# A nanobody against a DNA methyltransferase, mutation by mutation

Our target was methylated-DNA--protein-cysteine methyltransferase from Pseudomonadota.

Here is its sequence: MKDSNELHRQILEVIALIPYGKVATYGQIAKLAGIPKHARLVGYVLKHLDQESSIPWHRVINSQGKISVIRINEKGENIQKQLLADEGIYVLNNKINLKVFSWIP

And here is the starting nanobody, numbered sequentially along its chain: QWQLVESGGGLVQAGGSLRLSCTASGFGDRILAYAWYRQTAGNEREWVAFILRRGSGSYAKSVKGRFTISRDNAKNTVYLQMNSLKPEDTAVYYCATYVYNPRRGVTDQYWGQGTPVTVSS

Here is the predicted structure of the unmutated complex.
Amino acid sequence: MKDSNELHRQILEVIALIPYGKVATYGQIAKLAGIPKHARLVGYVLKHLDQESSIPWHRVINSQGKISVIRINEKGENIQKQLLADEGIYVLNNKINLKVFSWIP
Amino acid sequence: QWQLVESGGGLVQAGGSLRLSCTASGFGDRILAYAWYRQTAGNEREWVAFILRRGSGSYAKSVKGRFTISRDNAKNTVYLQMNSLKPEDTAVYYCATYVYNPRRGVTDQYWGQGTPVTVSS
């Protein structure tokens, strides 16, 4: 049985594998990390990331293709949306077309 | 000049076993993970199994308990042991590697050419 630190490491390593220009859902990350029933742990790990982390947290979205509205810059702009746009990932109404941008279609 | 060489596919009767291998070269020690996918005609590739370079394997529900992914990091080789094979496992099996690209600071995915597996009833 994996301990908590090992599970957190494996979640982060899976997230780091998401290719540039692609996204994955919390459930996909949990599945690849070997804990398919624990997608909430993925969210917990991402919520507690250092803001200066190099982990591509912006490439993780929910199962409906929606981005988080929590990380906002000083101008009121969604940071995740900006990072995705820099990679050519098209976001409309906080939603991404998973058929186009999903890592594992 | 990288290379992914898959082997071990073939024809086997239902209930039988096969062991697939995939040896990666030309990536140095930059390989972070391996995966196996499979594809039937007219369908999208389906994830089968995944393993981090340091970690245990994970599996699609349809193969869990029957398939085992493993690796030999010294040989940059990933294996898929397929037991209790069913006709539904008939597909072309693809090896994938996930490789850190230091020039771009990102992870790139590379695919093998695929190895056919046929399970007869």
């Amino acid at each position: 049985m994996k301990d908590s630190n090992e599970l957190h490491r494996q979640i982060l390593e899976v997230i780091a594998l998401i290719p540039y220009g692609k996204v994955a859902t919390y459930g996909q990350i949990a599945k690849l990390a070997g804990i398919p029933k624990h997608a909430r742990l993925v969210g917990y790990v991402l919520k507690h990331l250092d803001q200066e982390s190099s982990i591509p947290w912006h490439r993780v979205i929910n199962s409906q293709g929606k981005i988080s509205v929590i990380r906002i810059n000083e101008k009121g702009e969604n940071i995740q949306k900006q990072l995705l746009a820099d990679e050519g990932i098209y976001v409309l109404n906080n939603k991404i077309n998973l058929k186009v941008f999903s890592w594992i279609p | 000049q990288w290379q992914l060489v898959e082997s071990g596919g073939g024809l086997v009767q239902a209930g039988g076993s096969l062991r697939l291998s995939c040896t990666a070269s030309g990536f140095g020690d930059r390989i972070l993970a391996y995966a196996w996918y499979r594809q039937t005609a007219g369908n999208e590739r389906e994830w089968v199994a995944f393993i981090l370079r340091r970690g245990s394997g994970s599996y699609a529900k349809s193969v869990k308990g029957r398939f085992t992914i493993s690796r030999d990091n010294a040989k940059n080789t990933v294996y898929l042991q397929m037991n209790s094979l069913k006709p539904e496992d008939t597909a072309v099996y693809y090896c994938a590697t996930y490789v850190y690209n230091p020039r771009r600071g990102v992870t790139d995915q590379y695919w093998g050419q695929g190895t056919p597996v046929t399970v007869s009833s």

Every complex you will hear about was modelled, and every binding outcome predicted rather than measured.

## Phe50→Val

The first candidate carried Phe50→Val in the binder's CDR2, where the ring had rested against the target's Val14, Leu17 and Leu32. It came out behind the starting design, our incumbent, in the prediction. No reliable pose emerged, but valine was probably too short to reach that hydrophobic patch.

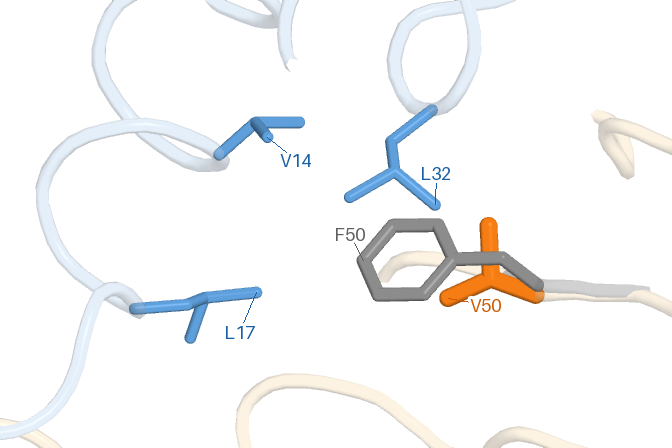
Phe50→Val laid onto the earlier pose, with the old side chain gray, the new one orange and target Val14, Leu17 and Leu32 blue. These views use one predicted model apiece and draw its polar contacts as dashes; the discussion ignores those that don't recur across predictions.

## Ser56→Glu

Ser56→Glu changed a CDR2 serine that only grazed the target's Lys2 and Gln10. The prediction put this candidate behind the incumbent. Its placement was uncertain, and such faint original contacts did not explain the loss.

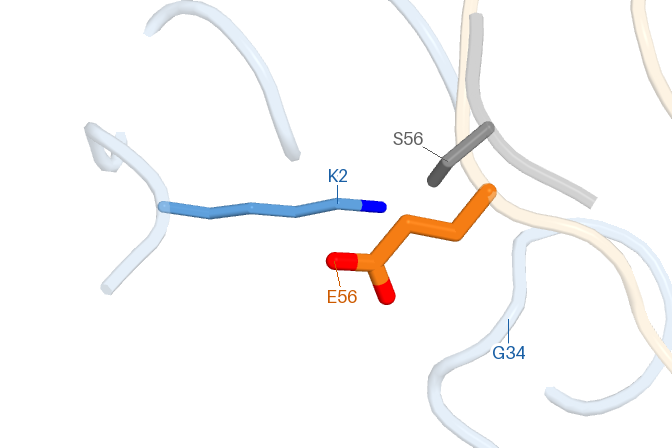
Ser56→Glu, shown with target Lys2 and Gly34.

## Ser58→Thr

Further along CDR2, Ser58→Thr added a methyl group to a residue hydrogen-bonded to the backbone of target Leu32. This candidate came out about level, so the incumbent stayed. Threonine kept the bond and added packing against target Leu32 and Gly34. Notice that more contact brought no predicted benefit.

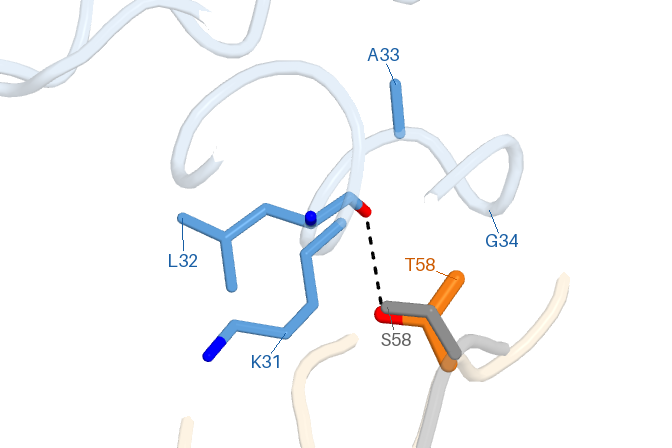
Ser58→Thr beside target Lys31, Leu32, Ala33 and Gly34.

## Thr107→Pro

Over in CDR3, Thr107→Pro replaced a residue that touched target Leu17 and hydrogen-bonded to the backbone of target Ala16. The candidate came out far ahead in the prediction and became the incumbent.

Proline kept the Leu17 contact without the hydrogen bond. Elsewhere, binder Phe50 left target Val14, and binder Ser58 lost its bond to target Leu32. How could fewer contacts go with a better result? Proline restricts the backbone and may have held the loop in a suitable shape, though the contacts alone could not establish that.

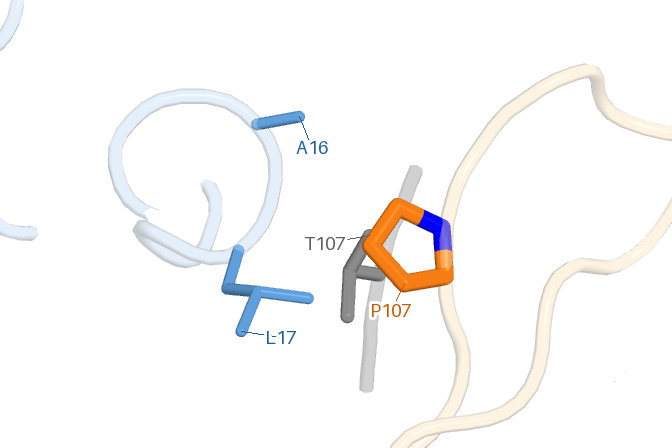
Thr107→Pro with target Ala16 and Leu17.

## Ala33→Phe

Ala33→Phe put a ring into the binder's CDR1, where alanine had just brushed target Leu17. Against the new incumbent, it fell far behind in the prediction. The complex could not be modelled with confidence, perhaps because there was no room for the ring.

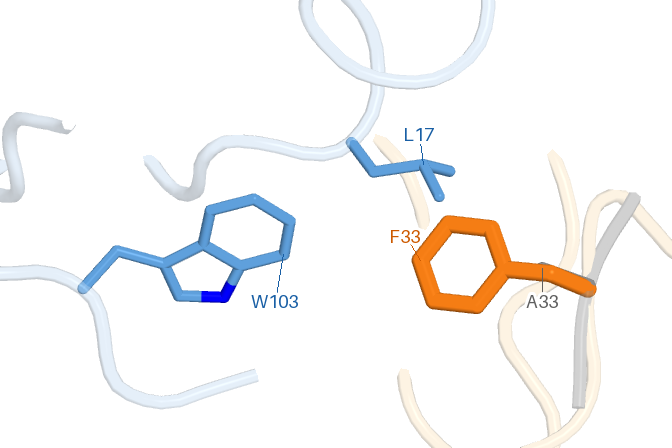
Ala33→Phe laid onto the earlier pose, with target Leu17 and Trp103.

## Ser58→Glu

In the incumbent, binder Ser58 now lay against target Lys31, and Ser58→Glu made it longer and acidic. The prediction left this candidate far behind, without a dependable pose. You might have expected attraction to the lysine, but a carboxylate may have been costly to bury here.

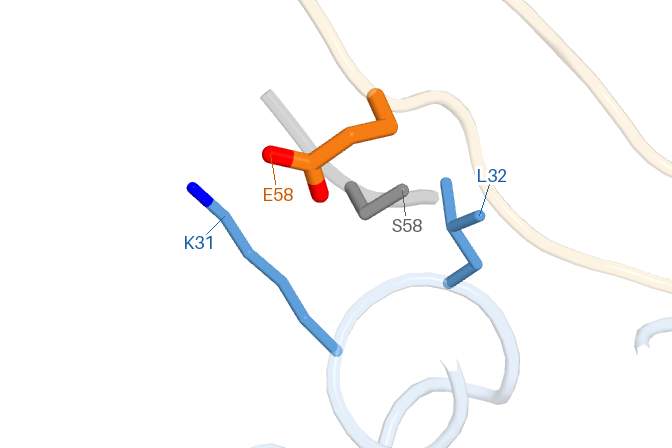
Ser58→Glu with target Lys31 and Leu32.

## Ser58→Asp

Ser58→Asp placed a shorter acid at the same contact with target Lys31. It too came out far behind, with no trustworthy placement. Shortening the side chain brought no rescue, which suggested that length alone was not the trouble.

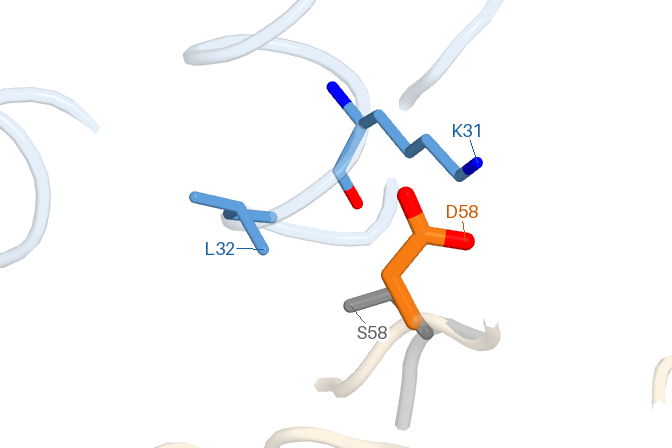
Ser58→Asp laid onto the earlier pose, beside target Lys31 and Leu32.

## Leu52→Asn

Leu52→Asn introduced an amide where a CDR2 leucine had nestled against the target's helical Gln10, Glu13 and Val14. In the prediction, the incumbent stayed ahead. Asparagine instead hydrogen-bonded to the backbone of target Leu32 and Ala33. Binder Arg54 gained packing with target Gln10, as did binder Pro107 with target Ala16, while framework Trp47 lost target Leu32. Apparently the new contacts did not repay the lost hydrophobic packing.

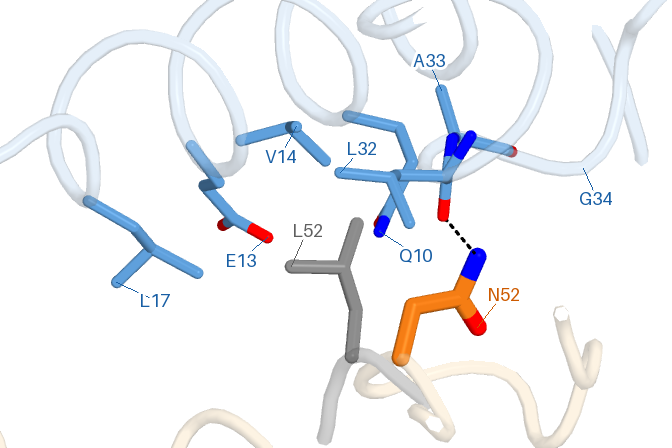
Leu52→Asn among target residues including Gln10, Glu13, Val14, Leu32 and Ala33.

## Ser58→Gly

Ser58→Gly removed the binder side chain that leaned on target Lys31. This candidate landed far behind in the prediction, and its pose was unresolved. Glycine may have loosened the backbone as well as giving up contact. Taken with threonine and the acids, this pointed to a preference for a small, neutral, hydroxyl-bearing residue.

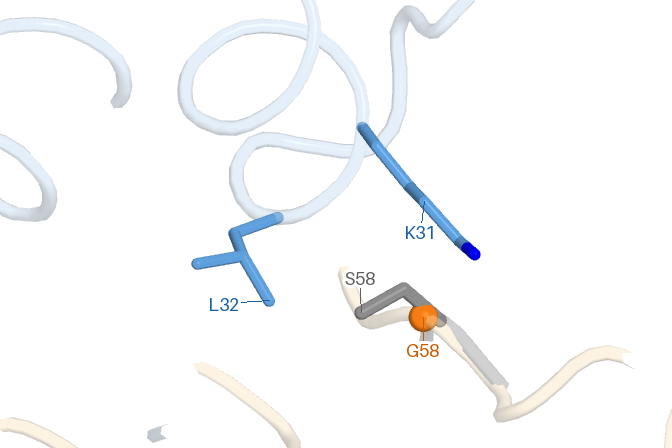
Ser58→Gly laid onto the earlier pose, with target Lys31 and Leu32.

## Arg54→Asn

Arg54→Asn altered a CDR2 arginine that lay against target Arg9, despite their like charges, and made a backbone hydrogen bond to target Gln10. The candidate came out far behind the incumbent. No convincing complex emerged, so I can only infer that arginine's reach or charge was worth more than any repulsion cost.

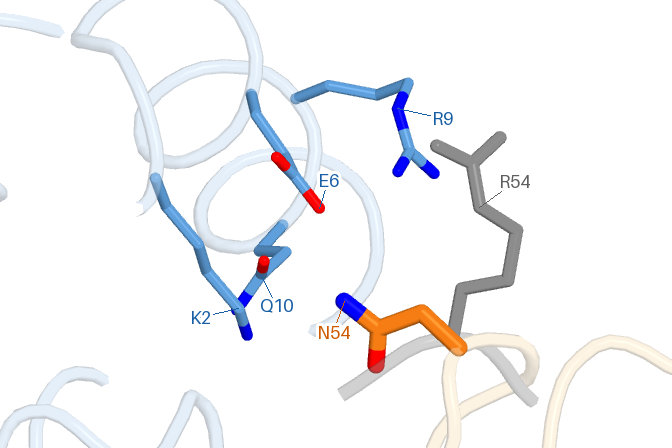
Arg54→Asn with target Lys2, Glu6, Arg9 and Gln10.

## Ser56→Tyr

By this point binder Ser56 was hydrogen-bonded to target Lys2, and Ser56→Tyr moved its hydroxyl onto a large ring. The prediction placed the candidate far behind, with its position on the target unclear. Since glutamate had also trailed, this site seemed to favor a small residue.

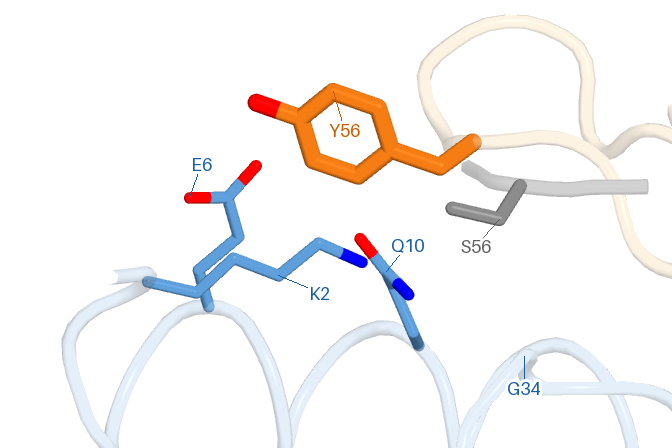
Ser56→Tyr with target Lys2, Glu6, Gln10 and Gly34.

## Tyr59→Glu

Tyr59→Glu swapped a ring for an acid at a CDR2 position whose backbone hydrogen-bonded to target Lys31. This one came out ahead in the prediction and was carried forward with Pro107.

The backbone bond persisted, and neighboring binder Ser58 gained a hydrogen bond to the backbone of the same lysine. Glutamate showed no salt bridge, so the benefit may have come from a small repositioning of this stretch.

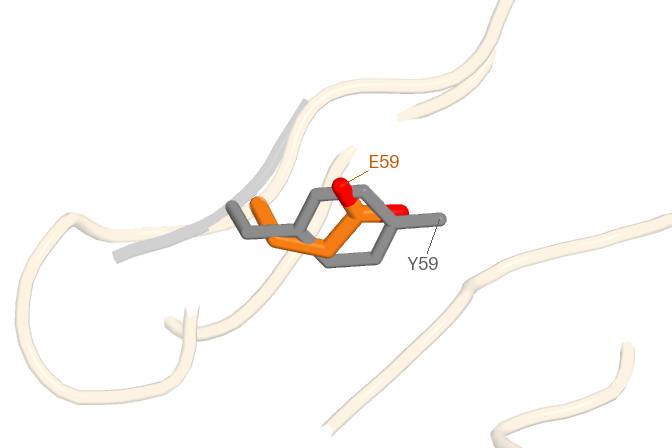
Tyr59→Glu, with no target residue close enough to be drawn.

## Tyr98→Phe

Back in CDR3, Tyr98→Phe took the hydroxyl off a ring that contacted the target's Leu17, Trp103 and Pro105. The prediction had it roughly even with the incumbent, and tyrosine was retained. Phenylalanine met the same partners, suggesting that the hydroxyl contributed little.

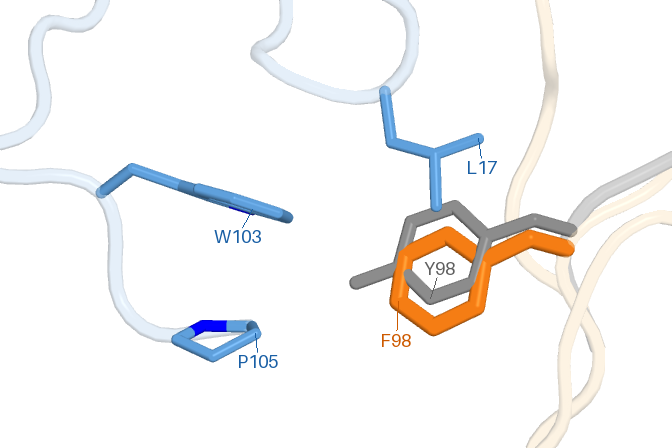
Tyr98→Phe with target Leu17, Trp103 and Pro105.

## Arg54→Gln

Arg54→Gln neutralized the binder arginine, which in this incumbent only skimmed target Gln10 and Glu13. The candidate finished behind in the prediction, although glutamine made a backbone hydrogen bond to target Arg9. Both amides had now lost to arginine, possibly because a long, positive side chain suited the nearby acidic Glu13.

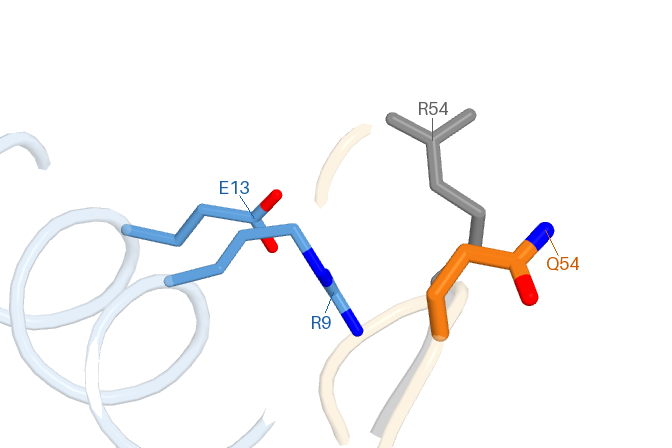
Arg54→Gln beside target Arg9 and Glu13.

## Leu52→His

Leu52→His set a polar ring where the binder's leucine covered target Gln10, Glu13 and Val14. It came out a long way behind in the prediction.

Histidine kept Gln10 and Glu13, even hydrogen-bonding to the latter, but lost Val14. The binder's own Leu32 shifted from target Leu17 to Glu13, and binder Trp47 came off target Lys31 and Leu32. Binder Arg54 and Pro107 picked up target Lys2 and Ala16, respectively. As with asparagine, polarity here seemed to disturb packing across the interface.

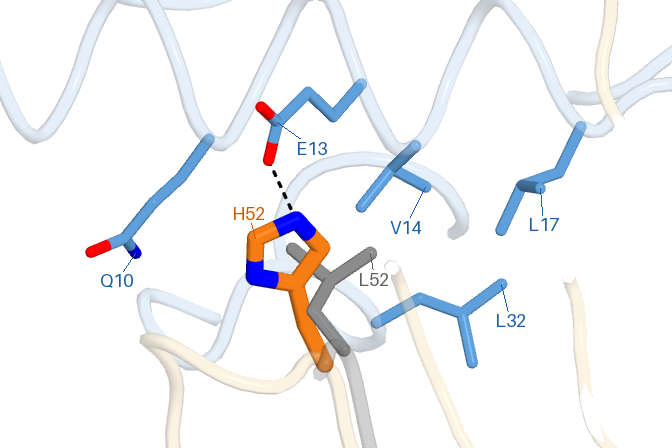
Leu52→His with target Gln10, Glu13, Val14, Leu17 and Leu32.

## Tyr98→Trp

Tyr98→Trp enlarged the CDR3 ring that sat against target Leu17, Trp103 and Pro105. The prediction put this candidate ahead, and it took over as incumbent.

Tryptophan held on to Leu17 and Pro105 but no longer packed against Trp103. Binder Ser58 gained contact with target Leu32, while binder Trp47 lost target Pro105. Given phenylalanine's level result, the broader aromatic surface was a plausible source of the gain.

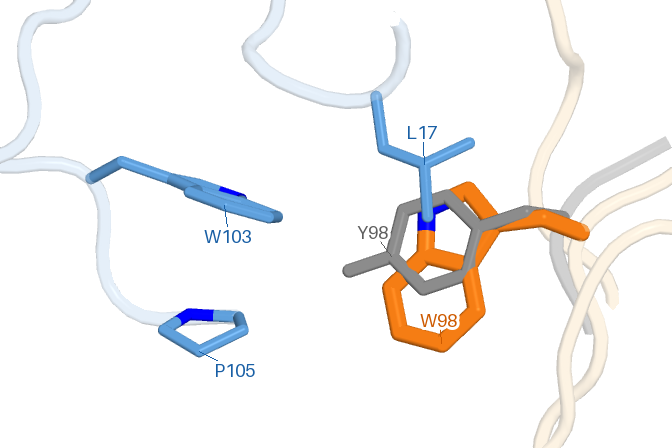
Tyr98→Trp with target Leu17, Trp103 and Pro105.

## Phe50→Leu

Phe50→Leu substituted a branched hydrophobic side chain for the CDR2 ring pressed against target Leu17 and Leu32. This candidate dropped far behind in the prediction. Leucine scarcely reached either partner, though binder Trp47 regained target Pro105. Remember valine: both results suggested that hydrophobicity needed the ring's size and shape to go with it.

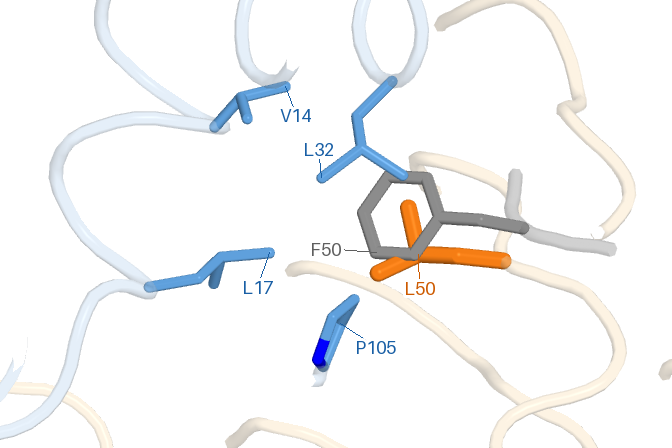
Phe50→Leu with target Val14, Leu17, Leu32 and Pro105.

## Gly55→Leu

Gly55→Leu added a side chain where CDR2 made only glancing contact with target Gln10. It came out far behind the incumbent, and no pose could be trusted. The loop may have needed backbone angles that glycine adopts easily, or simply lacked space.

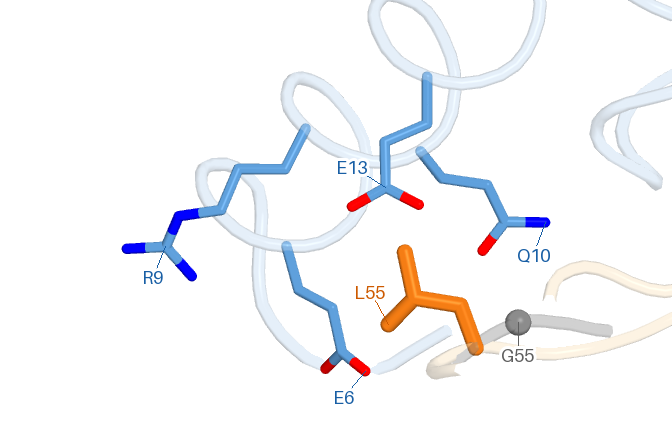
Gly55→Leu with target Glu6, Arg9, Gln10 and Glu13.

## Thr107→Pro, Tyr59→Glu and Tyr98→Trp together

The best design combined these three mutations and came out far ahead of the start in the prediction, with a confidently modelled interface.

Here is its sequence: QWQLVESGGGLVQAGGSLRLSCTASGFGDRILAYAWYRQTAGNEREWVAFILRRGSGSEAKSVKGRFTISRDNAKNTVYLQMNSLKPEDTAVYYCATWVYNPRRGVPDQYWGQGTPVTVSS

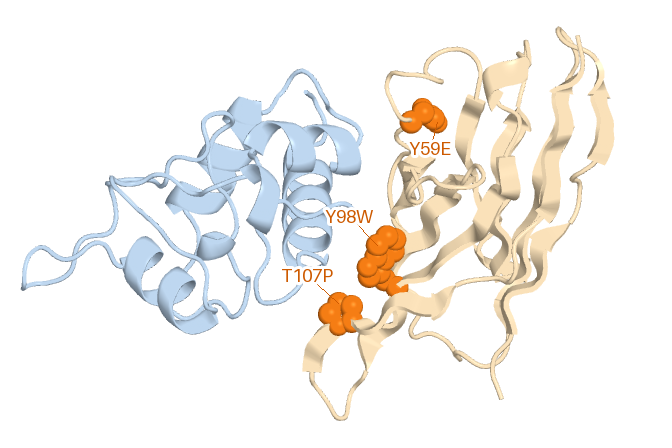
The whole final complex, with the target pale blue, the binder pale orange and the side chains of Glu59, Trp98 and Pro107 as orange spheres.

So what did this target want? The predictions favored hydrophobic cover for its helical Val14, Leu17 and Leu32. On the binder, that meant leucine at 52, phenylalanine at 50, an aromatic at 98, preferably tryptophan, and proline at 107. Framework Trp47 lay against target Lys31 and Leu32, and framework Tyr37 against target Pro105, though neither was varied.

Around that core, the predictions favored binder Arg54, which formed a salt bridge with target Glu13 in the final model, along with glycine at 55 and serine at 56. Beside target Lys31, they preferred a small hydroxyl-bearing residue at binder position 58 and glutamate over tyrosine at 59.

They went against bulk at binder positions 33, 55 and 56, smaller side chains at 50, polar ones at 52, neutral amides at 54, and acids or glycine at 58. Where a new hydrogen bond came at the expense of hydrophobic packing, the predictions favored keeping the packing.